The target is a prokaryotic metallothionein from bacteria, possibly a single domain of it.

Target sequence: MARCEVCHKVDDERAFEVVMNASRHTFDTFQCAIDALAPVCETCGSRIVGHGVREENHLYCGAHCALLKNAAILARFID

Starting nanobody, numbered sequentially along the chain: QVQLVESGGGLVQAGDSLRVSCAGSGFTSDEYLMGWFRQAPGKEREFVASILNDGIINYADSVRGRFTISRDNAESMMYLQMNSLKPEDTAVYYCAAKAVELDSGGELVLRSYWGQGTQVTVSS

Predicted complex (target, then binder):
Amino acid sequence: MARCEVCHKVDDERAFEVVMNASRHTFDTFQCAIDALAPVCETCGSRIVGHGVREENHLYCGAHCALLKNAAILARFID
Amino acid sequence: QVQLVESGGGLVQAGDSLRVSCAGSGFTSDEYLMGWFRQAPGKEREFVASILNDGIINYADSVRGRFTISRDNAESMMYLQMNSLKPEDTAVYYCAAKAVELDSGGELVLRSYWGQGTQVTVSS
């Protein structure tokens, strides 16, 4: 029986597995998979669908979030 | 590739005004953060002001109310109007930018760029 690890529904017809870092995850919808596995934007906290914007070890959902976070960092003289 | 060139530095007296400019080239869109930093002899480089492409502006406390940053996106220019200058404002002023670019692997990345600096000297 295929049980989604997020919503806990059992759906043998639509459930699918994602193997990530040798770990096996079962979901019944792509939204559940995103909610569990997608990286989180450092600025707004939203799950990132797609590539995002990367700066070294930092990840943002888009250009606006990347630039906004960096404006705040520069103003605080943290770098 | 992005290049930044500062101009407008010079020697002025305390209380004078001076405008420094930064000419940018090589930006692939308007989505970039620009700013000014300065470094006095024997000191660490410090933040002065920044301006985001949507008009969000930040100033260091030491210059707030005296300095005004602006940008012209159509010409890829940034300006710093420095009023009521003090001897402690003496420094090399650097233009800086952070821009979103596509790397060789097709990923969007944020990259930093710096100009060569322009000297501002304020005599008492």

All structures and outcomes here are computed predictions, not measurements of binding.

The binder's K98, in CDR3, forms a salt bridge with target E55 and both hydrogen-bonds to and rests against target N70. What does K98→Y do to the starting design, which serves as the reference?

Prediction: The calculation disfavors this mutant and cannot place it on the target with confidence. Tyrosine lacks lysine's positive charge and flexible reach, so it probably cannot serve both the acidic E55 and the polar N70.

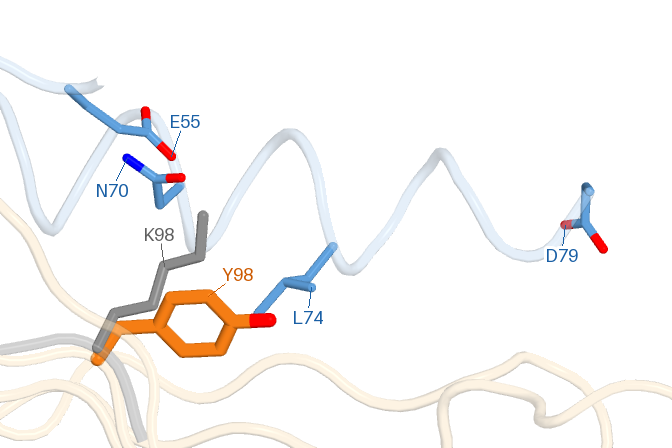
K98→Y with target E55, N70, L74 and D79; in close-ups the old side chain is gray, the new one orange and the target's residues blue. These views use one predicted model apiece and draw its polar contacts as dashes; only those that persist from model to model count as bonds in the text.

In CDR3, L102 has no consistent contact with the target and S112 only grazes target E55. How do L102→Y and S112→K fare together?

Prediction: The pair brings a predicted gain and becomes the reference. K112 hydrogen-bonds to the backbone of target I78 and D79 and lies against D79, while Y102 finds no lasting partner. Framework F37 now meets target I78, and binder E107 loses its salt bridge to target R54. A long, positive side chain plausibly suits the target's acidic C-terminus, though neither mutation is tested alone.

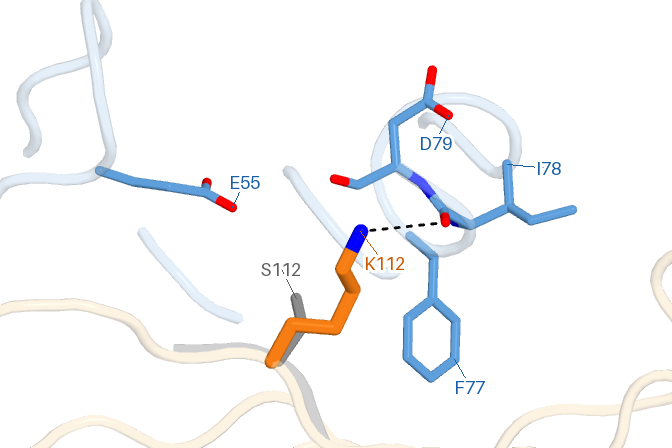
S112→K with target E55, F77, I78 and D79.

Binder A96 touches target F77, while L108, further along CDR3, leans on target V53 and pairs its backbone with that of target R54. What follows from A96→S with L108→Y?

Prediction: The calculation sees essentially no change, so the reference stays. S96 still touches F77, and Y108 adds target H51 to leucine's contacts. Binder F47 and S50 reach target I78 and F77 respectively, and the E107 salt bridge returns. Why these additions bring no benefit is unclear.

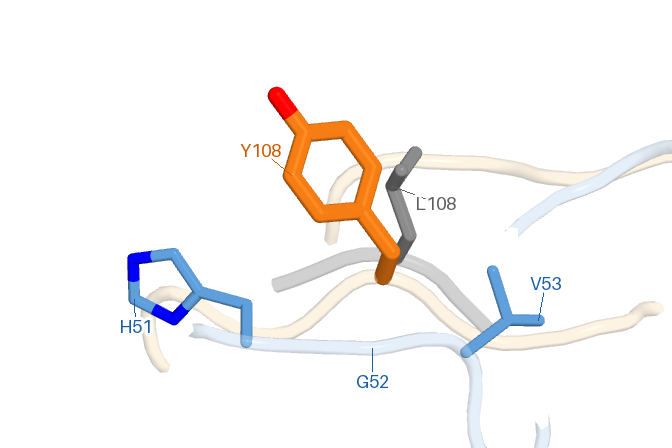
L108→Y with target H51, G52 and V53.

I56, in CDR2, just brushes target L68. Does I56→V matter?

Prediction: The mutant is level with the reference and is not kept. The shorter valine has no regular target contact, and the E107 salt bridge reappears. The glancing touch on L68 seems to contribute little.

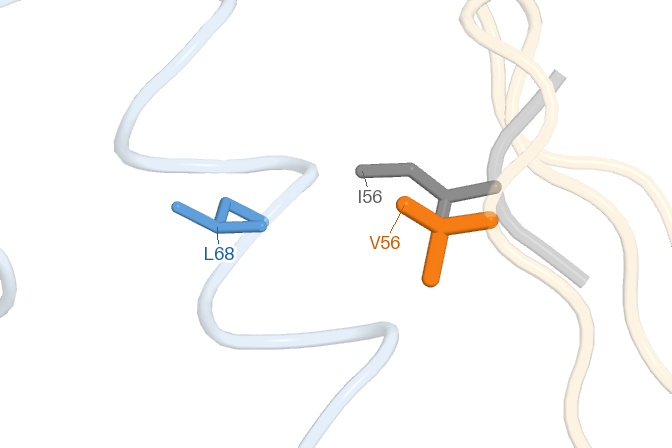
I56→V with target L68.

Binder L108 sits against target V53, with a backbone hydrogen bond to target R54. What happens with L108→H?

Prediction: This mutant is favored by the calculation and takes over as the reference. H108 keeps both interactions and also lies against target H51, and the E107 salt bridge is restored. A compact, polar ring may suit this strand edge. Yet tyrosine made the same contacts, alongside A96→S, without a gain, so contacts alone do not explain the difference.

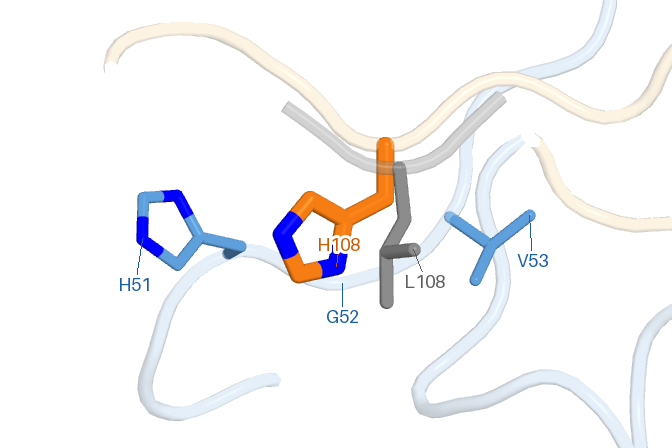
L108→H with target H51, G52 and V53.

G106, in CDR3, makes a backbone hydrogen bond to target H51. What is the effect of G106→Q?

Prediction: The computed result is about the same, and glycine stays. Q106 makes no persistent contact with the target, which suggests that this hydrogen bond is dispensable here.

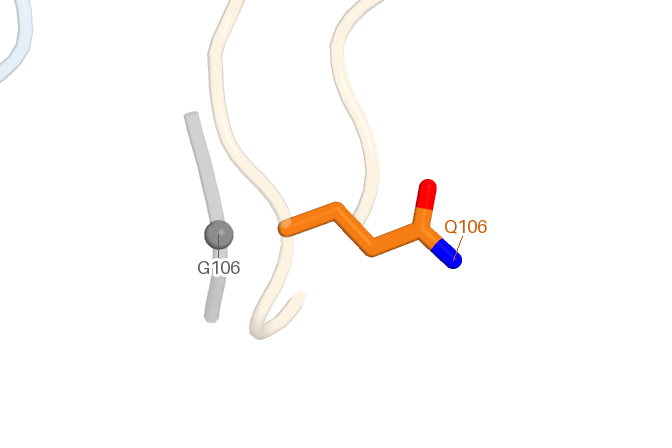
G106→Q, with no target residue near enough to be drawn.

The binder's E107 lies along target R54 and forms a salt bridge with it. How does E107→Y compare?

Prediction: A predicted gain makes this mutant the reference. Y107 spreads across target G52, R54 and L59. Nearby, binder G105 gains a backbone hydrogen bond to target H51, and H108 pairs its backbone with target G52 while leaving V53. The broad ring probably gains more by covering leucine and the arginine's hydrocarbon stem than the salt bridge supplied, and may help seat the loop.

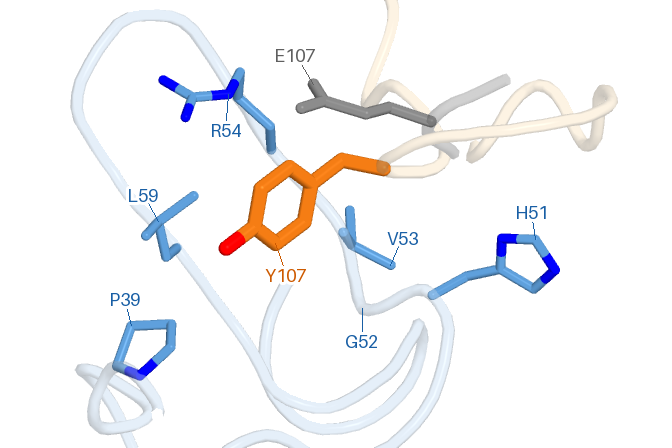
E107→Y with target P39, H51, G52, V53, R54 and L59.

Binder H108 now rests on target H51 and makes backbone hydrogen bonds with target G52 and R54. What does H108→Y do in this setting?

Prediction: The predicted loss is large, and histidine is retained. Y108 keeps the bond to R54 but sits against V53, giving up H51 and G52. Binder Y107 loses target G52 and L59, and G105 loses its bond to H51. Tyrosine was tolerated when it replaced leucine beside E107, so the likely trouble is that its larger ring upsets the arrangement that H108 and Y107 adopt together.

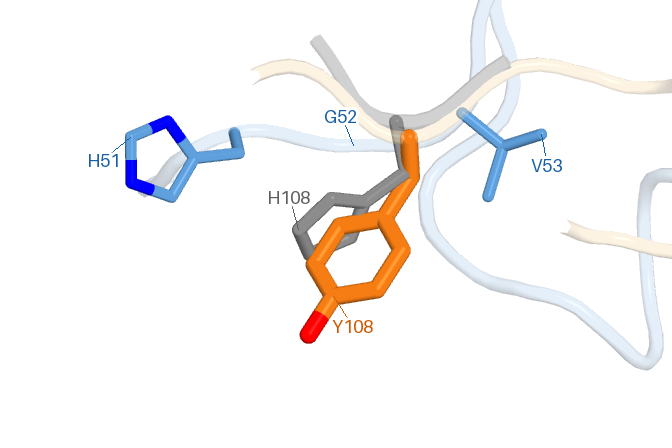
H108→Y with target H51, G52 and V53.

L52, in CDR2, nestles against L67 and L68 on a target helix, and binder A96 touches target F77. What comes of L52→M with A96→P?

Prediction: The calculation has no clear preference, and neither mutation is carried forward. M52 keeps both leucines and adds target A71, P96 stays against F77, and binder K112 gains contact with target I78. Hydrogen bonds from binder N58 to the target A71 backbone and from G105 to H51 disappear. Both sites seem to accept other nonpolar residues, though opposing effects could cancel.

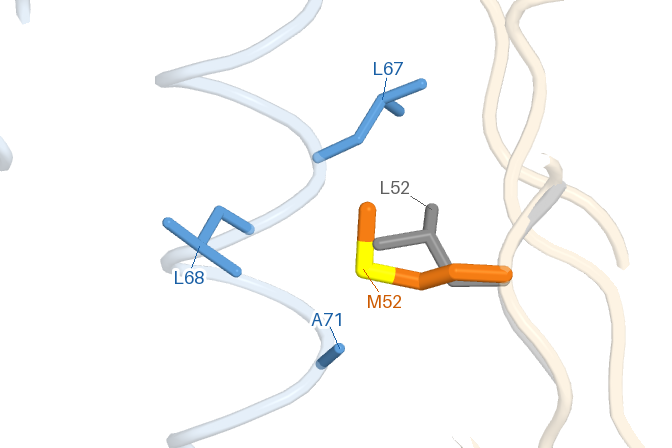
L52→M with target L67, L68 and A71.

Binder L52 contacts target L67 and L68, whereas V109, in CDR3, only skims target V53 and R54. How do L52→W and V109→T fare?

Prediction: Together they are neutral in the calculation, leaving the reference in place. W52 covers target H64, L67, L68 and A71, while T109 remains marginal. Binder E31 also meets H64, and H108 regains V53. The helix surface apparently has room for a large ring, but the wider coverage earns no evident advantage.

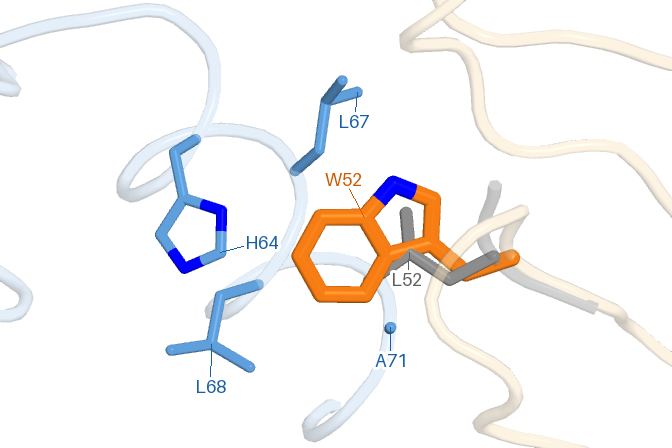
L52→W with target H64, L67, L68 and A71.

D103, in CDR3, has no regular partner on the target. What does D103→S change?

Prediction: The computed outcome hardly moves, so the mutation is dropped. S103 grazes target H51, and binder G105 loses its bond to that residue. The negative charge at 103 appears to matter little.

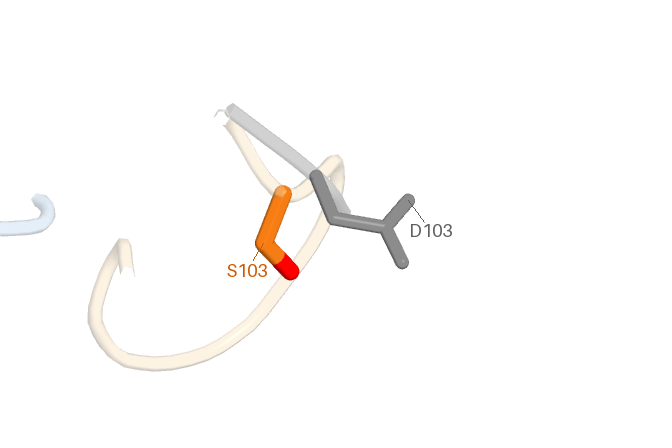
D103→S, with no target residue within drawing range.

Binder V109 makes only glancing contact with target V53 and R54. What does V109→T do on its own?

Prediction: Mutant and reference come out about even, and valine remains. T109 is just as peripheral, and the G105 bond to H51 lapses. Threonine has valine's branched shape, and its hydroxyl probably costs little at such a lightly engaged position.

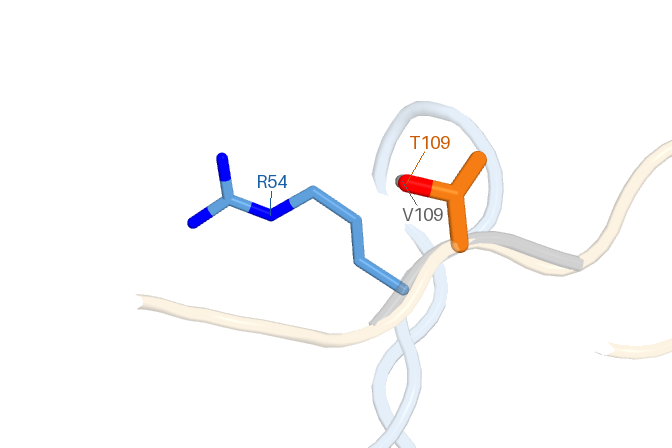
V109→T with target R54.

The ring of binder Y107 lies over target G52, R54 and L59. What is the result of Y107→Q?

Prediction: The mutant is disfavored by the calculation, so tyrosine stays. Q107 hydrogen-bonds to the target H51 backbone but gives up the ring's contacts. Binder H108 returns to V53 and loses its backbone bond with G52, and G105 lets go of H51. Since glutamate also trails tyrosine here, this patch seems to prefer a broad ring to a flexible polar chain.

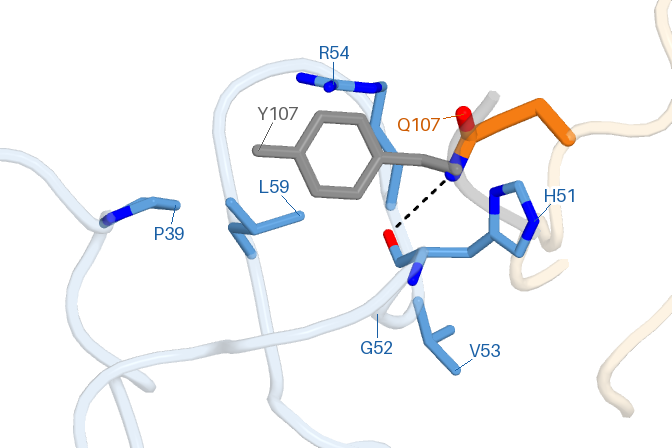
Y107→Q with target P39, H51, G52, V53, R54 and L59.

Binder G105 and G106 each hydrogen-bond to target H51 through their backbone. What happens with G105→D and G106→M?

Prediction: The result is a predicted loss, and both glycines are kept. M106 preserves its bond, but D105 has no lasting target contact. Binder Y107 comes away from target G52, R54 and L59, while H108 regains V53. Glycine's flexibility may let the loop position Y107. Glutamine was tolerated at 106 before Y107 arrived, which hints at position 105, but the two mutations are not separated.

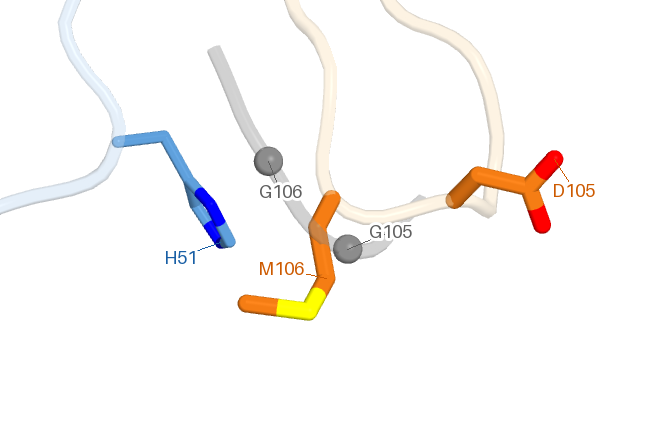
G105→D and G106→M with target H51.

R111, in CDR3, makes no sustained contact with the target. Does R111→K make a difference?

Prediction: There is no appreciable predicted change, and the reference stands. K111 keeps the positive charge and likewise stays clear of the target. The G105 bond to H51 is absent, again without evident cost.

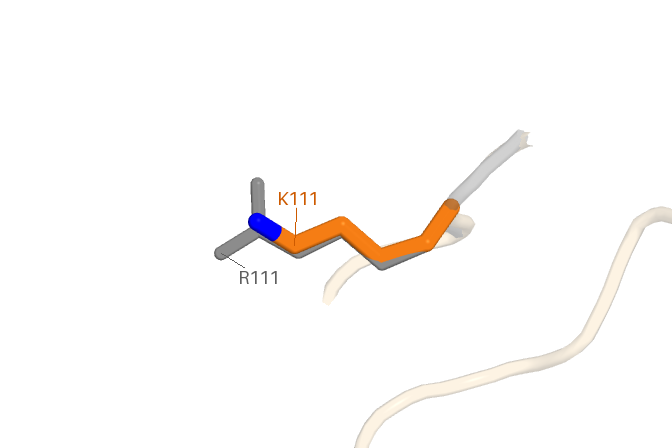
R111→K, with no target residue close enough to show.

S104, also in CDR3, has no dependable target contact. What about S104→W?

Prediction: The calculation treats the two about equally, and serine is retained. W104 finds no stable partner, and the G105 bond is again missing. The ring probably faces solvent, where its bulk adds nothing to the interface.

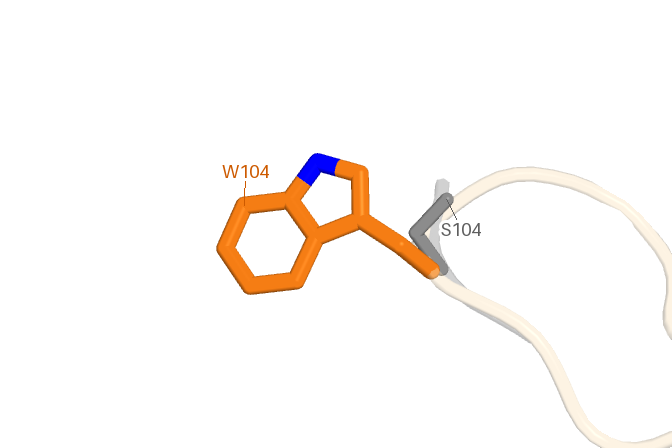
S104→W, with no target residue near enough to appear.

A97, at the base of CDR3, lightly touches target F77. How does A97→G fare?

Prediction: This is a near tie in the calculation, so alanine stays. G97 loses the faint contact, and G105 its bond to H51. The alanine methyl group seems to offer the interface little.

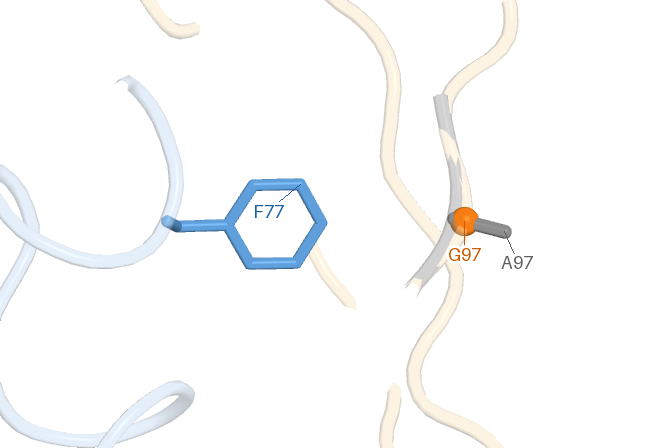
A97→G with target F77.

The best design overall carries L102→Y, E107→Y, L108→H and S112→K. It shows a large predicted gain over the start, and its modelled interface is moderately confident.

Final sequence: QVQLVESGGGLVQAGDSLRVSCAGSGFTSDEYLMGWFRQAPGKEREFVASILNDGIINYADSVRGRFTISRDNAESMMYLQMNSLKPEDTAVYYCAAKAVEYDSGGYHVLRKYWGQGTQVTVSS

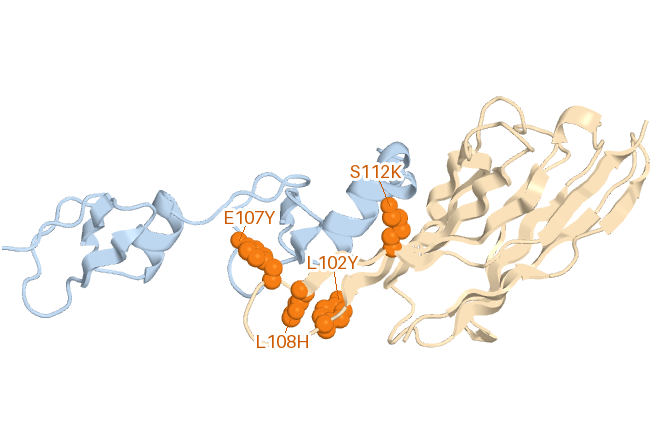
The whole final complex, with the target pale blue, the binder pale orange and side chains that differ from the start as orange spheres.

The predictions favor a binder whose CDR3 runs along the target from H51 to E55, with backbone hydrogen bonds from positions 108 and 110. They favor tyrosine at 107, covering target G52, R54 and L59, and histidine at 108, against target H51. Lysine is preferred at 98, where it joins target E55 and N70. Lysine at 112 reaches the backbone near the target's C-terminus, although its benefit is seen only together with Y102.

Nonpolar contacts complete the modelled interface: binder L33, F37, F47, L52 and V100 meet the target's helical surface, including A63, L67, L68, A71, L74, F77 and I78. Of these binder positions only 52 is varied, and its larger residues bring no predicted gain in the pairs tried. The changes at 56, 97, 103, 104, 109 and 111 make little difference.

The predictions argue against tyrosine at 98, glutamate or glutamine at 107, tyrosine at 108 beside Y107, and replacing the glycines at 105 and 106 together with aspartate and methionine. The single hydrogen bond from G105 comes and goes with little consequence, whereas every mutant that takes the Y107 ring off target G52 and L59 is disfavored.